Nanobody replacements at the surface of a toxin

The surface this nanobody covers on its target, a toxin, is made of several strands, the loops near them and short stretches of helix. It mixes acidic side chains with aromatic and other nonpolar ones. The binder meets it mainly through two loops, CDR2 and CDR3, with some help from the framework.

Target sequence: MIKFEFDENKSRSNLEKHGIDFHTAQGLWNDSDLIEIPANTSDEPRYLVVGLLNGKHWSGVITYRGTNIRIISVRRSRKAEVSLYESA

Starting binder sequence: QVQLVESGGGSVQAGGSLRLSCAASGSTFSDLVIGWFRQAPGKEREGVAALRVSSGVGYYANSVKGRFTVSLDNAKNTVYLQMNSLKPEDTALYYCAASNEEIISFLREKSYNYWGQGTQVTVSA

Predicted starting complex, target first:
């Protein structure tokens, strides 16, 4: 199964700022309609994932570390991101 | 243009295992996302599992989590679907699909623009 990694301090600050920690955000990968969009990066490729969790759309910034998914940040999806999710 | 050749289908009793193979050619393998889809008689085709080749990370439908595993062999440009603990409900025509698109929904067939011919998997009670 998918293994996740992240910085615990960033997970806690993400909860304070955006209302979700990275433990809860792992539930996005249960959404069979999850989409992945390449993000602009110079070194390590990053992706924006958009998915549905607990009735809400969330957008996460991730990178792949071997076969692990590293969660960098998570926030509520913007309107344009929801539109991409629904049109994909 | 990407070409996909599937193999490994067959008949097995419930609780058994099969491994499907999908060999890809015609594009850089590491640029691909490879998906496995299945269609049972009278049902819509559904996503089963997918793998981003560059990372080796697999994505799974809830109905197969813990039983199916995707893997790859870069030397052979091949993705495998290992199917364990098979159930009669897994009986279907299984398709390999590929995408080189920027935006990908791993288990939605709309994201995939190259398709194999399908290989039959039959699981008897």
């Amino acid at each position: 199964m998918i293994k996740f990694e992240f910085d615990e301090n960033k997970s806690r600050s993400n909860l304070e700022k955006h209302g979700i920690d990275f433990h809860t955000a792992q539930g996005l990968w249960n959404d069979s309609d999850l989409i992945e969009i390449p993000a602009n990066t110079s070194d390590e490729p990053r992706y924006l994932v958009v998915g549905l969790l607990n009735g809400k759309h969330w957008s996460g910034v991730i990178t792949y570390r071997g076969t692990n998914i590293r969660i960098i940040s998570v926030r509520r999806s913007r309107k344009a991101e929801v539109s991409l999710y629904e049109s994909a | 243009q990407v070409q996909l050749v599937e193999s490994g289908g067959g008949s097995v009793q419930a609780g058994g295992s099969l491994r499907l193979s999908c060999a890809a050619s015609g594009s850089t393998f590491s640029d691909l996302v490879i998906g496995w889809f299945r269609q049972a008689p009278g049902k819509e085709r559904e996503g089963v599992a997918a793998l981003r080749v560059s990372s080796g990370v697999g994505y799974y439908a809830n109905s197969v989590k813990g039983r199916f595993t995707v893997s790859l062999d870069n030397a052979k440009n091949t993705v495998y679907l290992q199917m364990n603990s098979l159930k009669p409900e897994d009986t279907a025509l299984y398709y390999c699909a590929a995408s080189n698109e920027e935006i990908i929904s791993f288990l939605r067939e709309k994201s995939y623009n190259y398709w194999g011919q399908g290989t039959q998997v039959t699981v008897s009670a």

Positions are numbered sequentially along each chain, not by an antibody scheme. All structures and binding effects here are computed estimates, and none has been tested by experiment. Each variant is built on and compared with the reference, the best design up to that point. Replacements are always in the binder.

1. Is the variant with L to I at position 107 worth synthesizing for tighter binding? Probably not, as predicted binding looks unchanged. This CDR3 residue rests against S32 in a target loop both before and after. The two side chains are equally large and nonpolar, which may be why either serves. The reference keeps L107.

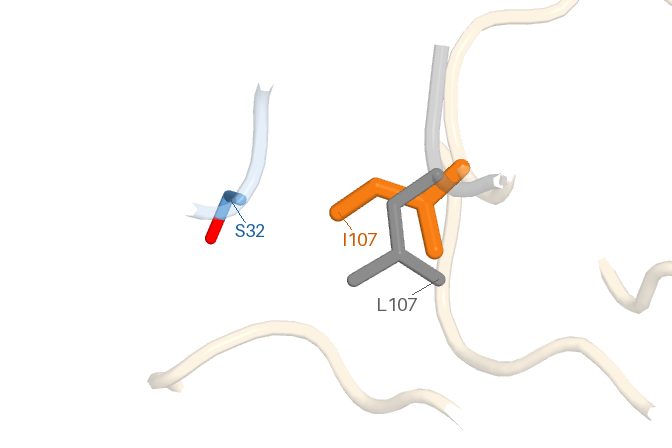
L to I at position 107 beside the target's S32, with the old side chain gray, the new one orange and target residues blue. In every panel, a dashed line is a polar contact in that particular model; some don't hold up in repeat predictions, and the text doesn't count them.

2. If G to A at position 58 went into the binder, would the complex be more or less stable? About equally stable, by prediction. G58 in CDR2 only grazes the target's I2, and alanine does the same. The added methyl group seems to find little to touch, and G58 stays.

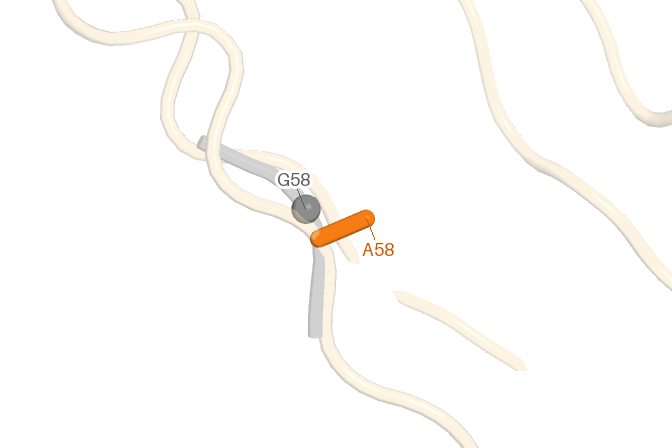
G to A at position 58, with no target residue close enough to be drawn.

3. Do E to P at position 102 and I to E at position 103 together strengthen the binder's hold? No, predicted binding stays roughly where it is. In CDR3, position 102 still lies against the target's P38 and position 103 against I37. Glutamate has a short hydrocarbon stretch that may stand in for isoleucine, though the two replacements could also offset each other. The pair is not adopted.

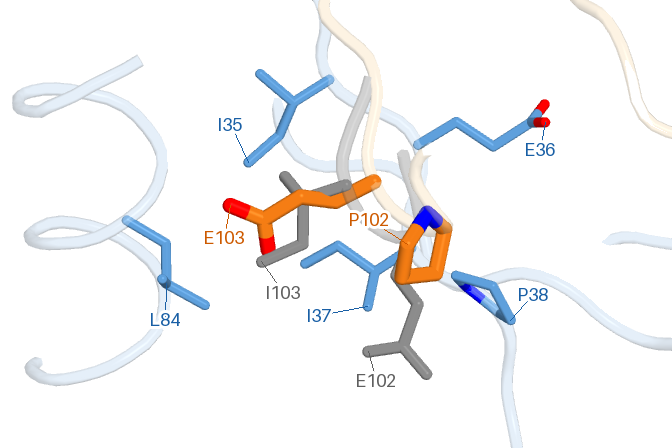
E to P at position 102 and I to E at position 103, with the target's I35, E36, I37, P38 and L84.

4. Would S to A at position 105 be worth making for tighter binding? Likely yes, since it is predicted to bind better. S105 in CDR3 brushes the target's S32, D33, L34 and I35, while A105 brushes L34, I35 and A88. Such light contacts explain little, but a methyl group plausibly suits these nonpolar neighbors better than a hydroxyl does. This variant becomes the reference.

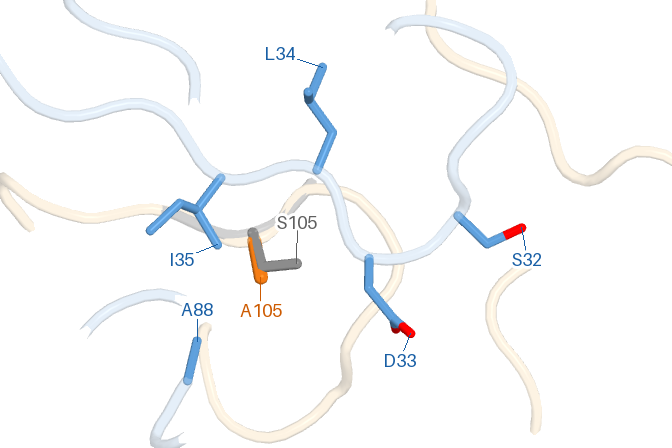
S to A at position 105, with the target's S32, D33, L34, I35 and A88.

5. With F to S at position 106, is the complex more or less stable? Much less stable, according to the prediction. The ring of F106 in CDR3 lies against E36 on a target strand, whereas serine only skims L34. Binder V57 also loses the target's I2, and binder I103 loses I37. A new hydrogen bond from binder Y59 to E36 and a contact from binder I104 to I35 apparently cannot make up for the missing ring. F106 stays.

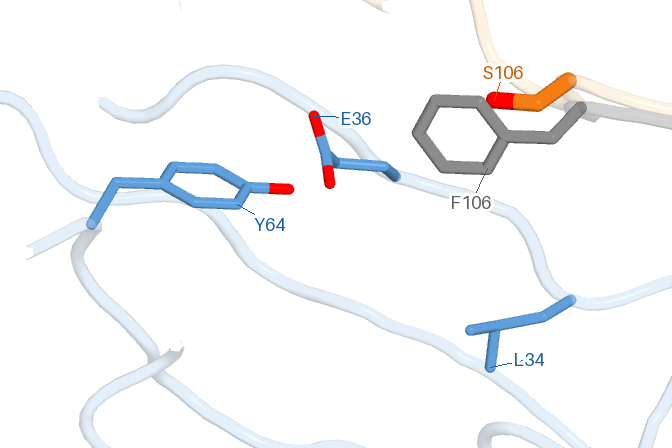
F to S at position 106, with the target's L34, E36 and Y64.

6. Does combining E to F at position 102 with L to N at position 107 strengthen binding? No, predicted binding gets far weaker. F102 reaches the target's I37 as well as P38, but polar N107 hardly meets S32, where leucine sits snugly. Elsewhere, binder R52 gains the target's Y47 and binder I103 gains L84, while binder V57 loses I69. Neither replacement can be blamed separately, and both are dropped.

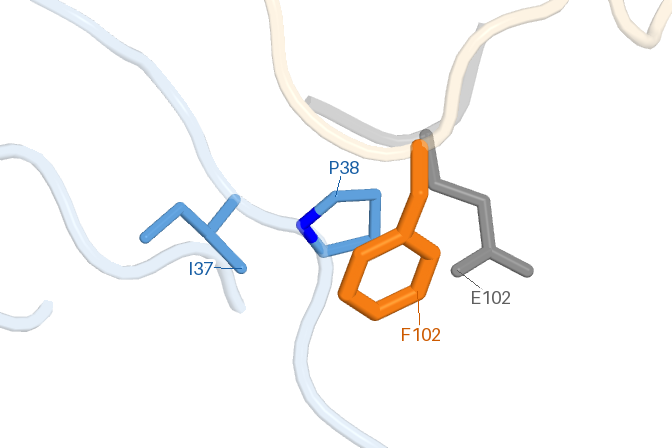
E to F at position 102, with the target's I37 and P38.

7. Is a variant with Y to N at position 59 and E to P at position 102 worth synthesizing? Probably so, because it is expected to bind more tightly. Y59 in CDR2 leans on the target's W29 and hydrogen-bonds to Y64, while N59 keeps only a faint contact with W29. Position 102 stays against P38. Binder R52 trades the target's Y64 for Y47, and binder V57 loses I2. These contacts do not explain the gain. Proline may steady CDR3, but neither replacement is isolated here, so the credit goes to the pair. Both enter the reference.

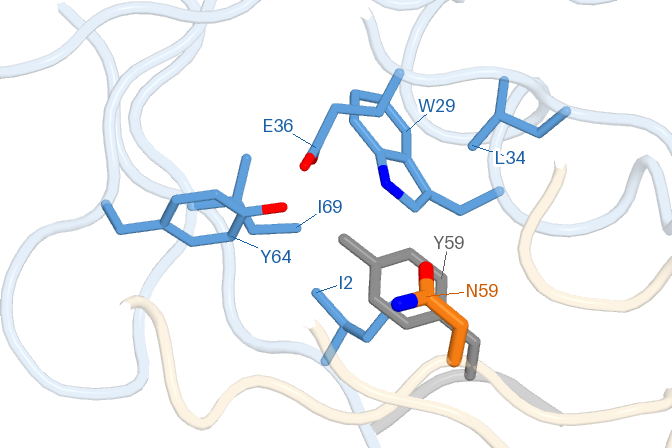
Y to N at position 59, with the target's I2, W29, L34, E36, Y64 and I69.

8. Would P to A at position 102 make the complex more or less stable? Its predicted stability is about the same. Alanine meets the target's P38 just as proline does, which suggests that the rigid ring is not essential here. P102 remains in the reference.

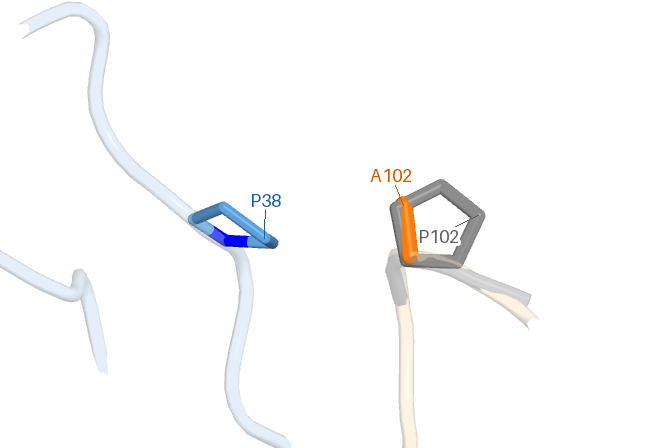
P to A at position 102, next to the target's P38.

9. Does L to V at position 107 tighten the binder's grip? No, the modeled binding is much weaker. Both side chains sit against the target's S32, so the contacts do not account for the drop. Valine is one carbon smaller than leucine or the tolerated isoleucine, and it may fill the space less well. L107 is kept.

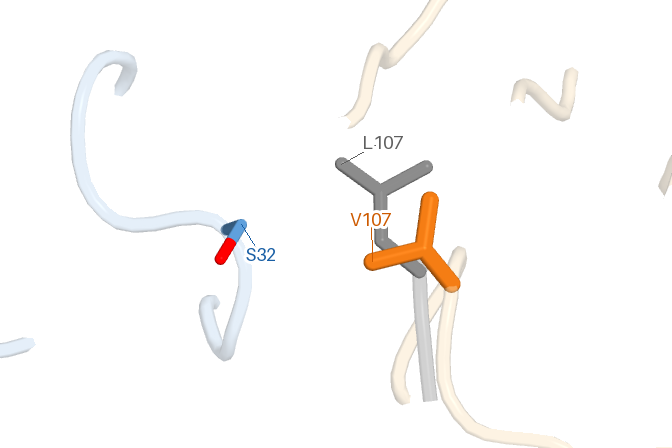
L to V at position 107, next to the target's S32.

10. Is I to R at position 104 worth making if tighter binding is the goal? No, it is predicted to bind far worse. I104 in CDR3 forms a backbone-to-backbone hydrogen bond with the target's E36, like neighboring strands in a sheet. R104 loses this bond and only grazes L34, I35 and E36, forming no salt bridge despite its charge. The long, flexible side chain may support the pairing poorly. I104 stays.

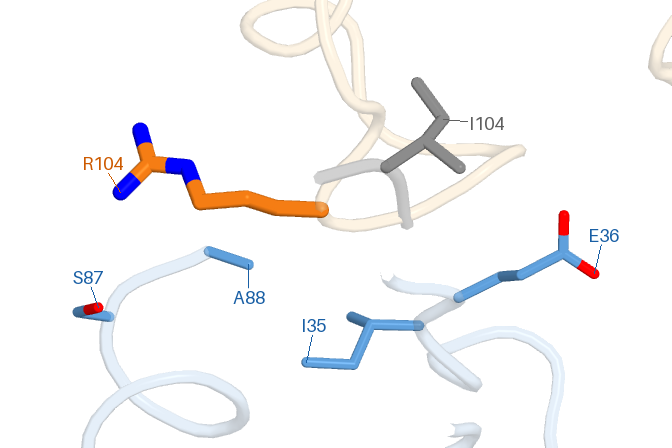
I to R at position 104, with the target's I35, E36, S87 and A88.

11. If R to S at position 108 went in, would the complex gain or lose stability? It is predicted to lose a great deal. R108 in CDR3 lies along the target's D33, forms a salt bridge with it and hydrogen-bonds to the backbone of A88. Serine, short and uncharged, retains only a slight touch on A88. Binder I104 gains a contact with E36, but the loss of reach and charge probably outweighs it. R108 is retained.

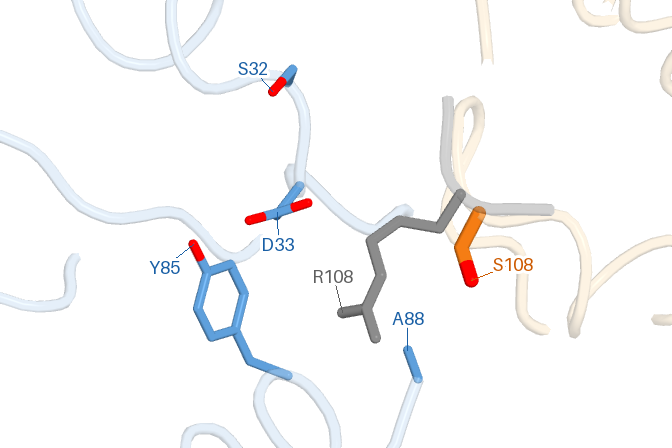
R to S at position 108, with the target's S32, D33, Y85 and A88.

12. Does I to L at position 104 strengthen the hold on the target? No, predicted binding falls sharply. The backbone hydrogen bond with the target's E36 survives, so the contacts leave this result unexplained. Isoleucine branches next to the backbone and favors an extended strand. Leucine and arginine both lack that branch, which may be why both fare poorly. The reference keeps I104.

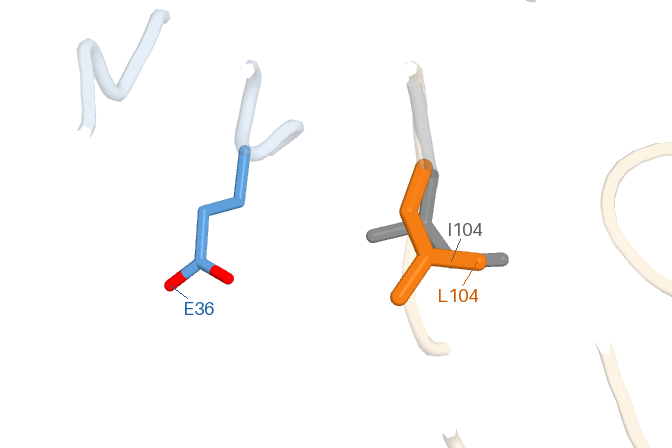
I to L at position 104, beside the target's E36.

13. Is the variant with S to Y at position 55 worth synthesizing? Probably not, since little change in binding is expected. S55 in CDR2 touches the target's Y64, and tyrosine reaches Y47 as well. Aromatic rings often pair well, but the wider contact brings no predicted benefit. S55 stays.

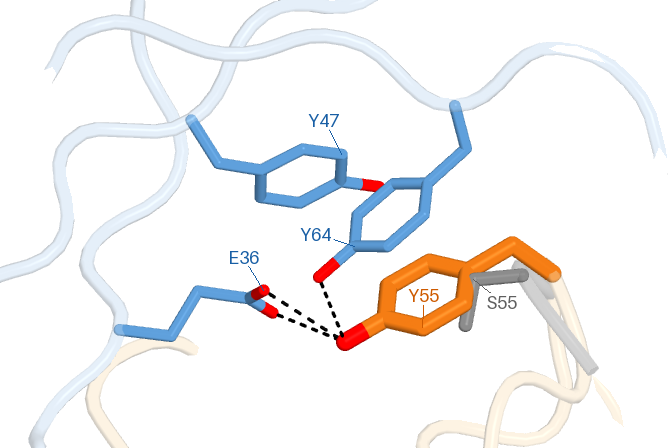
S to Y at position 55, with the target's E36, Y47 and Y64.

14. Would S to F at position 55 leave the complex more or less stable? The prediction is about equally stable. Like tyrosine, phenylalanine extends the contact from the target's Y64 to Y47. This position seems to accept a ring, with or without a hydroxyl, but not to need one. The reference is unchanged.

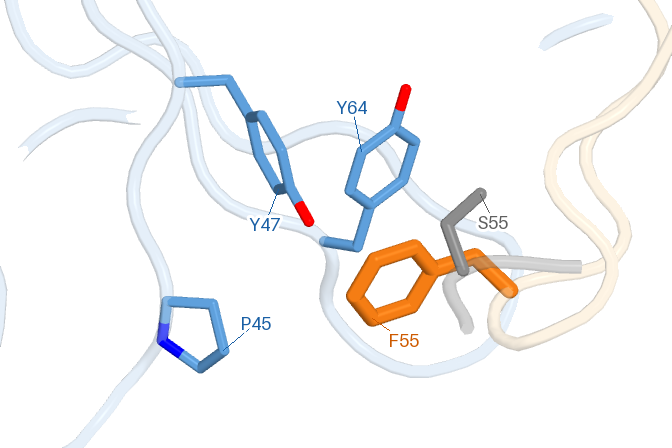
S to F at position 55, with the target's P45, Y47 and Y64.

15. Does R to K at position 52 strengthen binding? Yes, it is predicted to. R52 in CDR2 forms a salt bridge with the target's E36 and rests on Y47. K52 preserves both and also meets Y64, while binder F106 gains a backbone-to-backbone hydrogen bond with the target's L34. The slimmer lysine may fit the two tyrosines better while supplying the same charge. This variant becomes the reference.

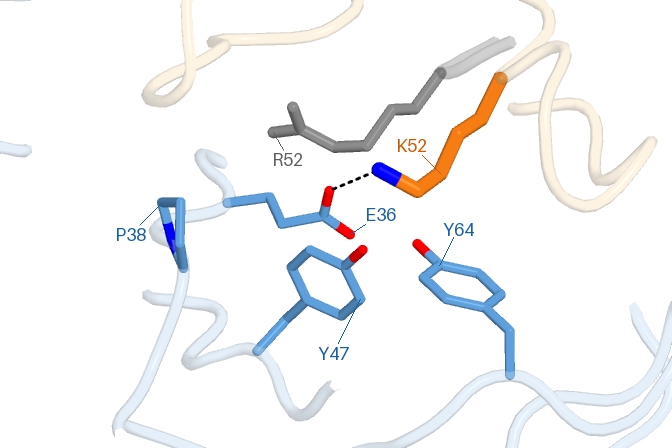
R to K at position 52, with the target's E36, P38, Y47 and Y64.

16. With K52 in place, is L to V at position 107 worth making? No, it is predicted to bind worse. Leucine's contact with the target's S32 fades to a graze with valine. Binder K52 loses the target's Y47, although framework residue K65 gains a hydrogen bond to the backbone of the target's N30. Valine again appears too short, and L107 stays.

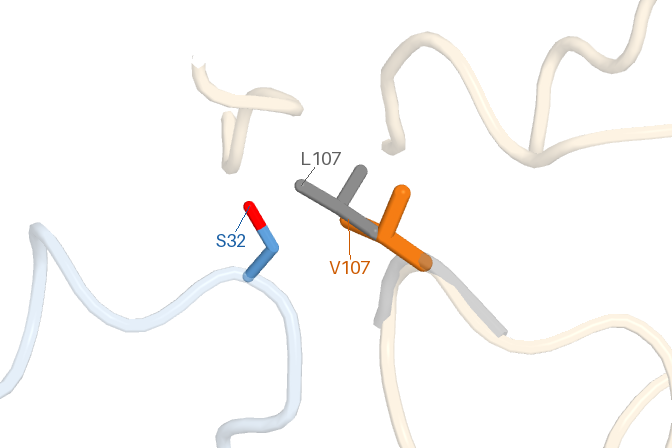
L to V at position 107 in the K52 binder, beside the target's S32.

17. If P to L at position 102 and I to H at position 104 went in together, would the complex be more or less stable? Less stable, by prediction. L102 still meets the target's P38, and H104 keeps the backbone bond with E36. Further along CDR3, however, A105 loses its contact with the target's I35 and F106 loses its backbone bond with L34. This fits the earlier sensitivity of position 104, but L102 may share responsibility. Neither is carried forward.

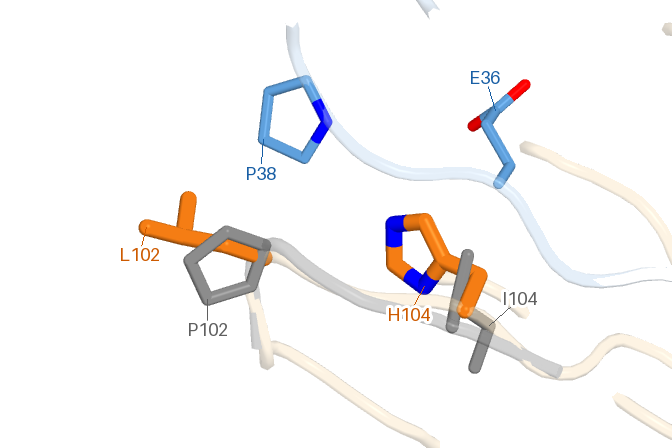
P to L at position 102 and I to H at position 104, with the target's E36 and P38.

18. In the K52 binder, does P to A at position 102 strengthen the hold? No, predicted binding stays about level. Either residue lies against the target's P38, again suggesting that a small nonpolar side chain is enough. P102 is kept.

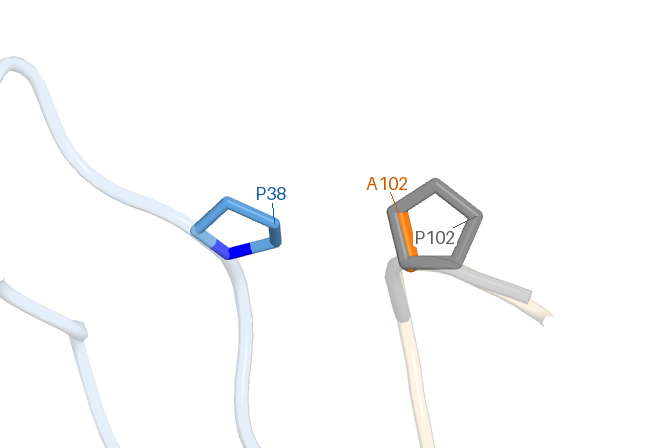
P to A at position 102 in the K52 binder, beside the target's P38.

The best design overall is variant 15, which carries R to K at position 52, Y to N at position 59, E to P at position 102 and S to A at position 105. It is predicted to bind far better than the starting nanobody, and its interface is modeled with confidence.

Final binder sequence: QVQLVESGGGSVQAGGSLRLSCAASGSTFSDLVIGWFRQAPGKEREGVAALKVSSGVGNYANSVKGRFTVSLDNAKNTVYLQMNSLKPEDTALYYCAASNEPIIAFLREKSYNYWGQGTQVTVSA

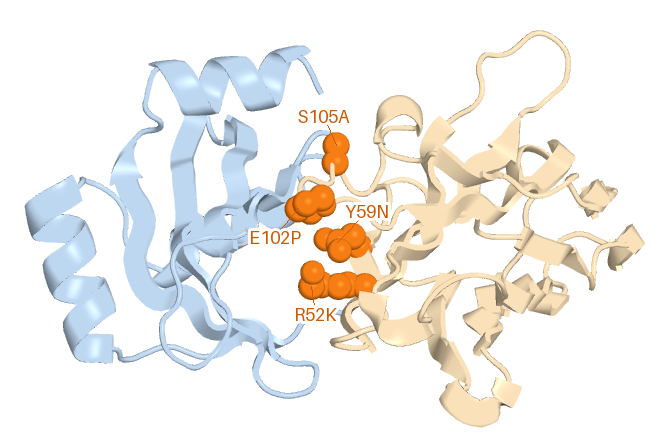
The whole final complex, with the target pale blue, the binder pale orange and the side chains that differ from the start as orange spheres.

Against this toxin, the predictions favor a CDR3 that runs along the target from L34 to P38, with backbone hydrogen bonds from binder I104 to E36 and from binder F106 to L34. They favor isoleucine at position 104, alanine over serine at 105, the phenylalanine ring at 106 and a nonpolar side chain as large as leucine or isoleucine at 107. They also favor positive charges facing the target's acids: R108 at D33, and lysine over arginine at position 52, where it meets E36, Y47 and Y64.

Around this core, binder V57 sits among the target's I2, Y64, T67 and I69, and the framework's N62 and K65 hydrogen-bond to the helix at W29 and N30, though none of these three binder residues is varied. There is room for proline or alanine at 102, glycine or alanine at 58, and serine or an aromatic ring at 55. N59 is supported only as part of the pair in which it arrives.

The predictions argue against serine at 106 or 108, valine at 107, and arginine or even leucine at 104. Added contacts do not ensure a predicted gain, and a replacement that keeps the same contacts can still carry a large predicted cost.